# A helical minibinder against a transcriptional regulator

Target, a transcriptional regulator or one domain of it: MPQPAPPHSPRRLTAEVDGTFAVFLIGMRINQPWKVWAWLPVILAMPRMLRELGERPDLGLLATQMQGGLLVQYWRDVQSLNAYARSRDHAHLPAWREFNHRARRARGAVGIWHETYVVGPGQYETVYVDMPRYGLGRAGRLVEAGGHRQSAEGRLRGGPADARPA

Starting minibinder, 66 residues: SDVEELREFVLFAIEILKRLIRRLREEGGKMTPKERKKVETAIKIVARAIIDVAKELLEAIKRENQ

Folding the sequences together gives this model.
Amino acid sequence: MPQPAPPHSPRRLTAEVDGTFAVFLIGMRINQPWKVWAWLPVILAMPRMLRELGERPDLGLLATQMQGGLLVQYWRDVQSLNAYARSRDHAHLPAWREFNHRARRARGAVGIWHETYVVGPGQYETVYVDMPRYGLGRAGRLVEAGGHRQSAEGRLRGGPADARPA
Amino acid sequence: SDVEELREFVLFAIEILKRLIRRLREEGGKMTPKERKKVETAIKIVARAIIDVAKELLEAIKRENQ
């Protein structure tokens, strides 16, 4: 008697996030790697900043993903991100201040950059095949990439209007 | 997680080490003795940091596998 294939193999999932959200990319480049004393303190300050943010989910950070010197953050909205970036509250985020201070003191030995994208319904699509929770999938729900979600076009257009009953 | 952060540090530091070694190979003959010493010292410091963090990474992996 034939056995059915496992229900999750192959597993093709897509992430869905309610409403509009913000994607914040931040990274750094060691411009003068021989100046170890200038850049090493900056790198060592980053994990503490990330831990303090993780302790404050009320700030609107939905998820973060670090890979290869690039930090990807998913925020509830751009207002929450901007409020965090402009915060001067000494009681809440001292590690953020330390990180920025060390980066400024590096005087060009470290370059830093960021990009911000505001993303709404119909402005994104994702697919994950046999992956753990990753990227946007850490910030939202993971659902099967079937039906109207089978193609990138369907995932971008989204919505139940594409799946009208017969 | 501790494992993810330690892994990313090691990978990042290896890229820095590769850039330092390439600079010494490609530009070492044009460097003064002081400049060459600075690059060689940076190589030693970065290499030591990679070793130390890799040991921490191994310990973090052990904790997750319990």

The site on the target was largely hydrophobic. Helical residues including V36, W39, L40, I43 and P47 lay beside the strand residues I30 and M66, with P33 and W34 in one loop and G68 in another. The binder's first helix made most of the contacts, while its second met the target around W34, V36 and W39.

All structures here were computed, and effects on binding were judged from those models rather than measured. Each mutant was made from the best design so far and compared with it.

## Polar contacts and the surface around target W39

The first mutant carried E8->R in helix 1. The binder's E8 had rested against target M66 and Q67 and formed a hydrogen bond with the backbone of G68. Placed in the starting design, E8->R shifted predicted binding unfavorably. No reliable pose emerged, so its contacts could not be read. A carboxylate can accept a hydrogen bond from a backbone NH and an arginine side chain cannot, which may explain the loss.

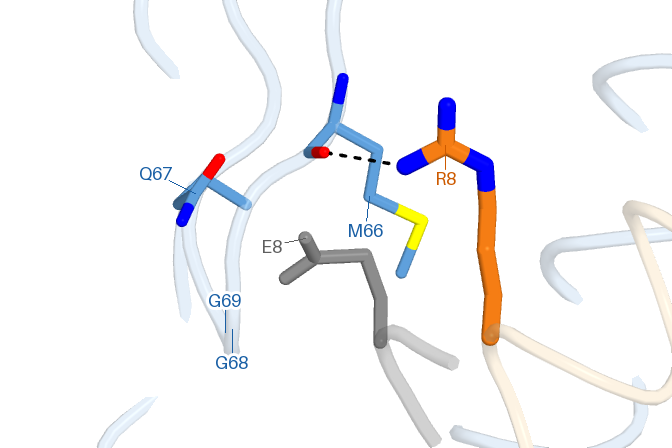
E8->R beside target M66, Q67, G68 and G69, with the old side chain in gray, the new one in orange and target residues in blue. These views use one predicted model apiece and draw its polar contacts as dashes; only those that persist from model to model count as bonds in the text.

V46->R changed a helix 2 valine that lay against target W39. This variant was predicted to perform far worse than the starting design. The model could not place it with confidence. A long, charged side chain probably fitted poorly where a compact, nonpolar one had met the indole ring, since burying a charge means stripping it of water.

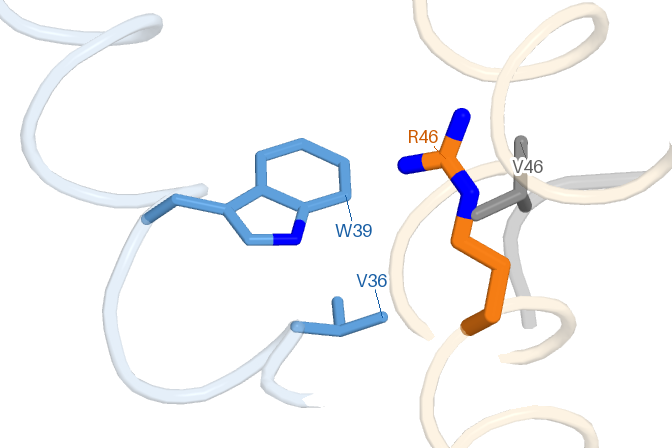
V46->R with target V36 and W39.

R19->V replaced an arginine that hydrogen-bonded to the backbone of target I30 and touched P33, but also sat near the like charge of target R29. Its modelled binding was weaker than that of the starting design, which remained the best so far. The pose was uncertain. Valine's side chain cannot donate a hydrogen bond, and that loss may have outweighed any relief from charge repulsion.

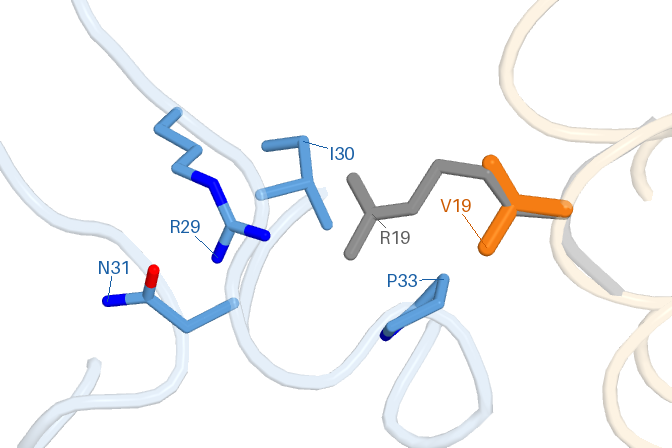
R19->V laid onto the earlier design's pose, with target R29, I30, N31 and P33.

A13->L enlarged a helix 1 residue that had no consistent contact with the target. The predicted result was a gain in binding over the starting design. L13 reached target W39, probably filling space that alanine's methyl group had left open, and leucine is also well suited to a helix. The replacement was carried forward.

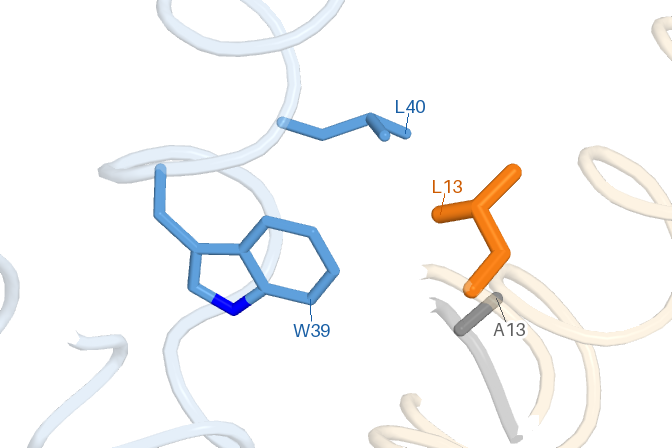
A13->L with target W39 and L40.

## The target's strands and the W34 loop

E8->V put a short, nonpolar side chain in place of the glutamate that met target M66, Q67 and the G68 backbone. Predicted affinity was compromised relative to the best design so far. V8 kept only the M66 contact, while the binder's F9 shifted off target M46 and M66 and onto L44. As with arginine, the missing hydrogen-bond acceptor was a likely cause.

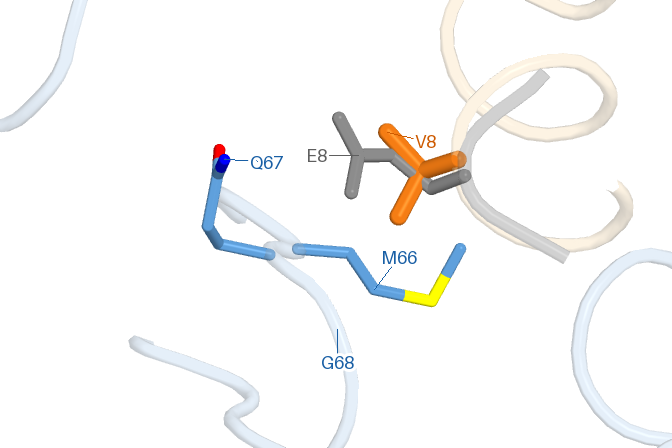
E8->V with target M66, Q67 and G68.

F12->L removed an aromatic ring that had spanned target I30, I43 and G69. The modelled complex suggested that it loosened binding compared with the best design so far. L12 touched only I43, and the binder's L13 lost target W39. Hydrophobicity alone was apparently not enough: the position seemed to need a side chain broad enough to bridge the target's helix and strands.

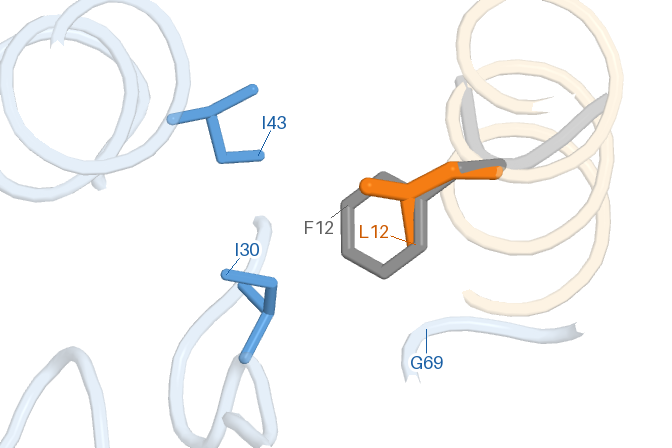
F12->L with target I30, I43 and G69.

A42->W introduced the largest side chain where a helix 2 alanine had sat against target W34. In the best design so far, it shifted predicted binding very unfavorably. No dependable pose was found. Because even a methyl group had reached the target here, there was probably no room for an indole.

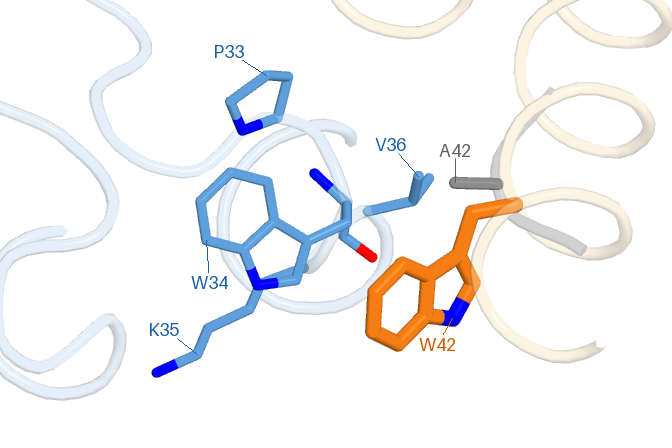
A42->W laid onto the earlier design's pose, with target P33, W34, K35 and V36.

## The early turns of helix 1

F9->Y added a hydroxyl to a ring that, in the best design so far, contacted target I43, M46, P47 and M66. The variant performed far worse in the prediction. Y9 retained I43 and P47 alone, and the binder's L13 and A42 lost target W39 and W34, respectively. The hydroxyl may have been hard to accommodate among nonpolar neighbors, disturbing how both helices sat.

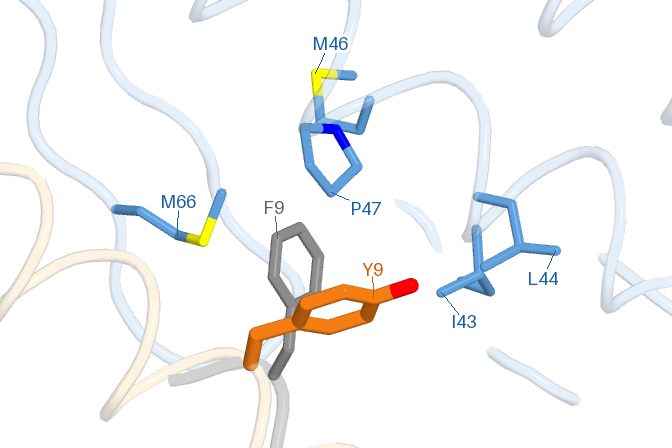
F9->Y with target I43, L44, M46, P47 and M66.

E5->N exchanged a glutamate that only grazed target L50 for a shorter, neutral amide. Its computed binding was stronger than that of the best design so far. N5 settled against L50, the binder's D2 formed a salt bridge with target R51, and the binder's R19 was no longer close to target R29. Removing a charge beside a hydrophobic residue plausibly let this end of the helix approach more closely. N5 was kept alongside L13.

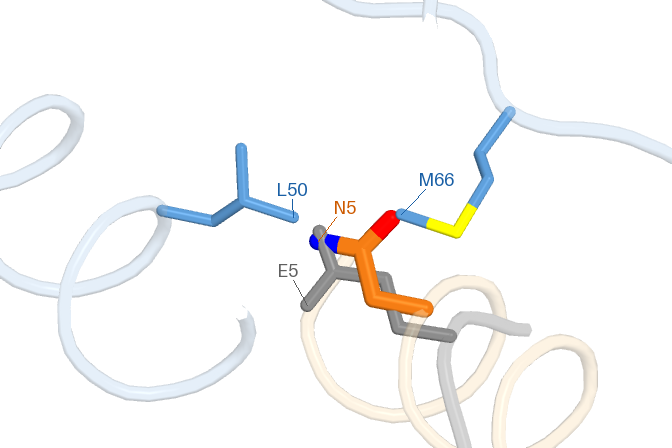
E5->N with target L50 and M66.

E8->L replaced the glutamate, which in this design touched target M66 and bonded to the G68 backbone, with a nonpolar residue of similar size. The result was a large predicted loss of binding relative to the best design so far. L8 still met M66, but the hydrogen bond was gone. Together with arginine and valine, it suggested that packing could not substitute for that polar interaction.

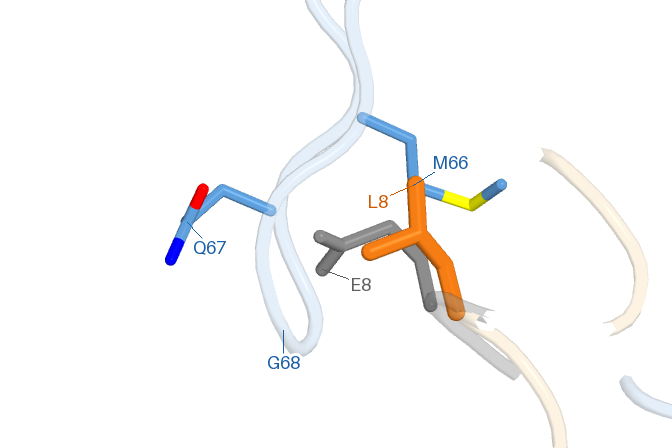
E8->L with target M66, Q67 and G68.

## Around target I30, V36 and W39

I45->F placed a ring where a helix 2 isoleucine had leaned on target V36. Predicted affinity was essentially unaltered, and the replacement was not kept. F45 only brushed target V36 and L40, so its extra surface apparently found little to cover.

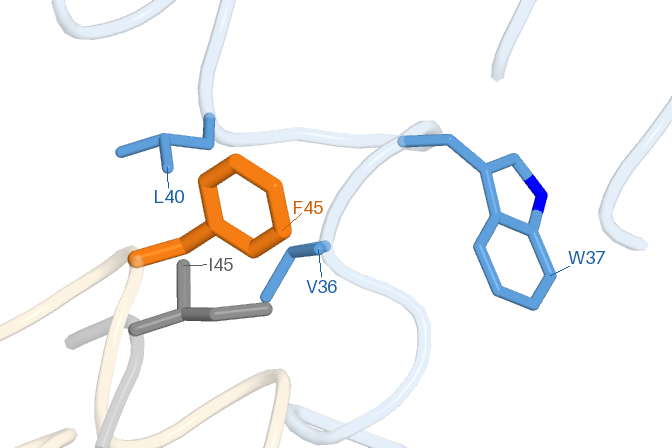
I45->F with target V36, W37 and L40.

I45->M presented a flexible, unbranched side chain at the same contact with target V36. The modelled complex suggested no real change in binding from the best design so far, which kept its isoleucine. M45 lay against V36 as I45 had. This position seemed to tolerate nonpolar side chains of quite different shapes.

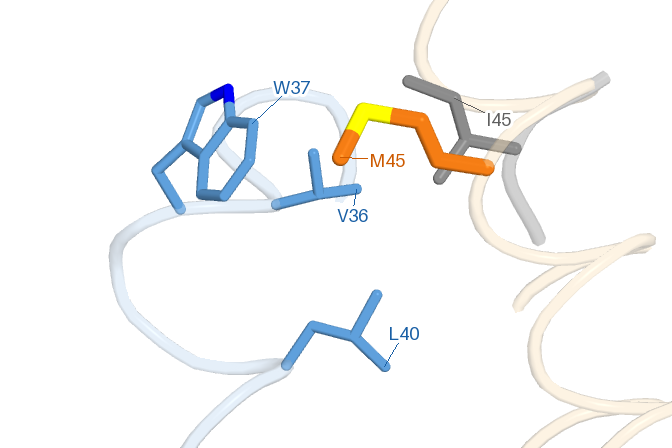
I45->M with target V36, W37 and L40.

I16->Y altered a helix 1 residue nestled against target I30 and W39. Placed in the best design so far, it left predicted binding about where it was and was not adopted. Y16 kept I30, traded W39 for P33 and hydrogen-bonded to the I30 backbone. Meanwhile the binder's R19 lost its own bond to that backbone and its P33 contact, and again lay near target R29. The tyrosine appeared to take over a neighbor's role, which would explain why a new hydrogen bond brought no net gain.

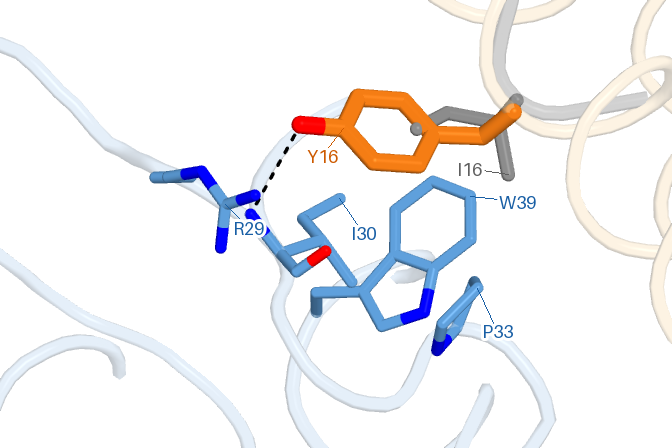
I16->Y with target R29, I30, P33 and W39.

A42->F put a phenyl ring on the alanine that faced target W34. Against the target, this variant was predicted to fare far worse than the best design so far. Its position in the complex could not be established. The agreement with tryptophan supported the inference that helix 2 passed too close to this loop to carry a bulky side chain.

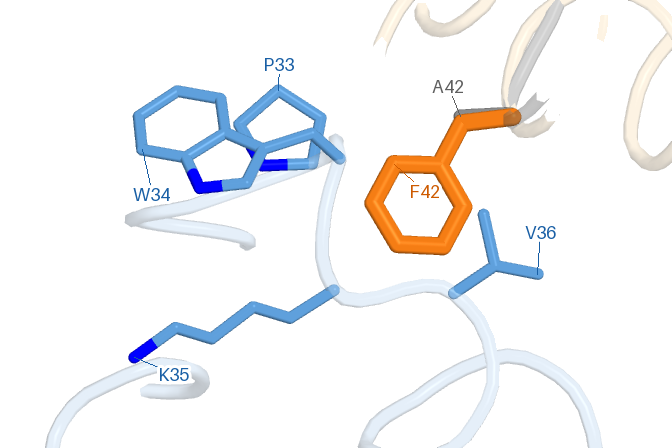
A42->F laid onto the earlier design's pose, with target P33, W34, K35 and V36.

V46->A trimmed the binder's valine at its contact with target W39. Modelled binding was far weaker than that of the best design so far. A46 scarcely reached W39, and the binder's L13 moved from W39 to target I43. Binder R19 gained a hydrogen bond to the backbone of target N31, but binder D2 and N5 lost target R51 and L50. With both alanine and arginine disfavored, a medium-sized nonpolar residue here probably helped seat the whole binder.

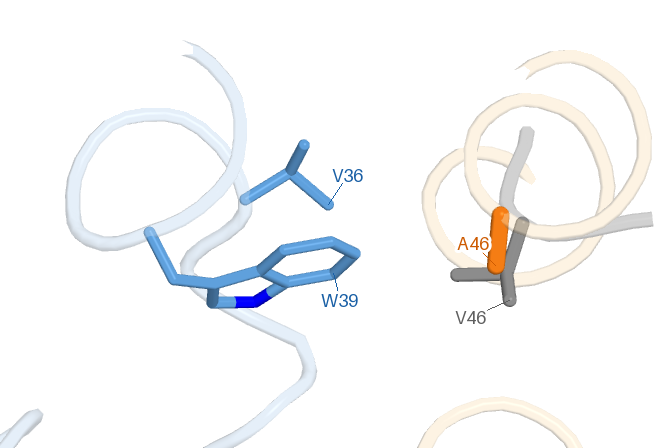
V46->A with target V36 and W39.

## Along the middle of helix 1

F9->D placed a short, acidic side chain where the ring now contacted target I43, M46, P47, L50 and M66. The computed result was a large loss of binding relative to the best design so far. The model gave no trustworthy arrangement of the complex. These hydrophobic neighbors offered a carboxylate no obvious partner, and the result agreed with the tyrosine mutant in suggesting that the patch resisted polar groups.

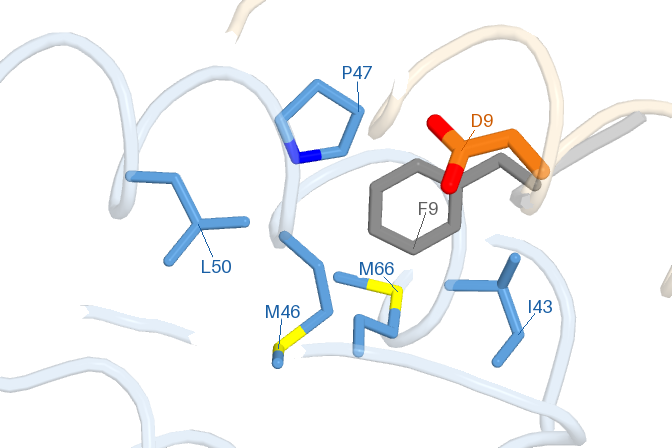
F9->D laid onto the earlier design's pose, with target I43, M46, P47, L50 and M66.

I14->T made a binder residue with no persistent target contact smaller and more polar. Expected affinity was about the same, and I14 stayed. T14 did not engage the target either, which probably explained the tolerance. A contact between binder K38 and target W34 disappeared at no evident cost.

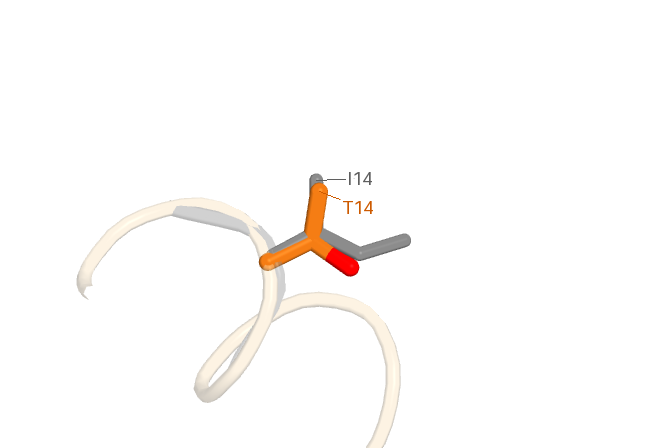
I14->T, with no target residue close enough to be drawn.

F9->V swapped the ring lying against target I43, M46, P47, L50 and M66 for a small, branched hydrocarbon. The modelled complex suggested that it tightened binding over the best design so far, and it was carried forward. V9 touched only I43 and P47, while the binder's N5 gained target P47. The contacts alone did not explain the improvement. Valine stayed nonpolar, unlike tyrosine and aspartate, and its smaller size may have let the helix sit more comfortably.

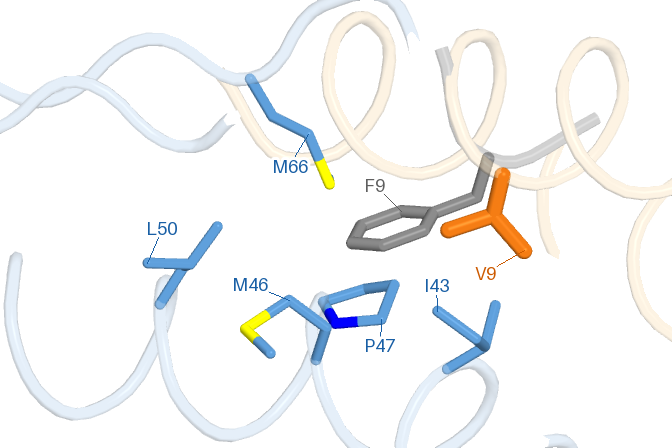
F9->V with target I43, M46, P47, L50 and M66.

F12->W enlarged a ring that by now met target I30, W39, I43, G68 and G69. In the best design so far, it left predicted binding roughly unchanged, so F12 was retained. W12 gained target M28, lost W39 and preserved the rest. Either aromatic residue apparently had the breadth to bridge helix and strands, which leucine had lacked.

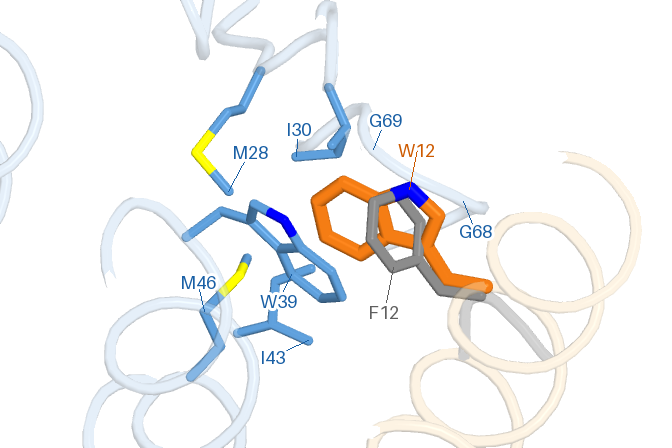
F12->W with target M28, I30, W39, I43, M46, G68 and G69.

## The whole interface

The best design overall carried E5->N/F9->V/A13->L. Its predicted binding ranked far above that of the start, and its interface was modelled with confidence.

Final minibinder: SDVENLREVVLFLIEILKRLIRRLREEGGKMTPKERKKVETAIKIVARAIIDVAKELLEAIKRENQ

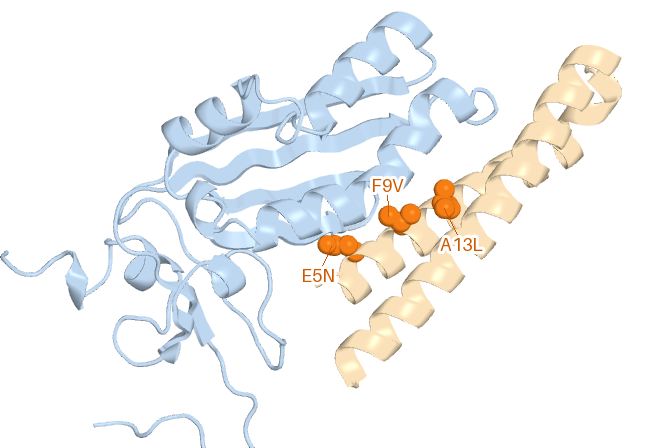
The whole final complex, with the target in pale blue, the binder in pale orange and the side chains that differ from the start as orange spheres.

The predictions favored a hydrophobic face on helix 1, with each side chain sized to its place. Binder position 9 did best with a compact nonpolar residue against target I43 and P47. Position 12 called for an aromatic ring across target I30, I43 and G69, and position 13 for enough nonpolar length, as in leucine, to reach target W39. On helix 2, the models favored alanine at 42 against target W34 and valine at 46 against target W39. Binder positions 14, 16 and 45 tolerated the replacements tried.

Around that core, the predictions favored binder E8 and R19, which hydrogen-bonded to the target's backbone at G68 and I30, and a neutral asparagine over glutamate at position 5. Salt bridges from binder D2 and E4 to target R51 and R138 appeared in the final model, though neither was tested directly. By these predictions, a binder should avoid polar groups at 9, bulky rings at 42, a long charged or undersized residue at 46, losing the ring at 12, and trading either backbone hydrogen bond for a nonpolar side chain.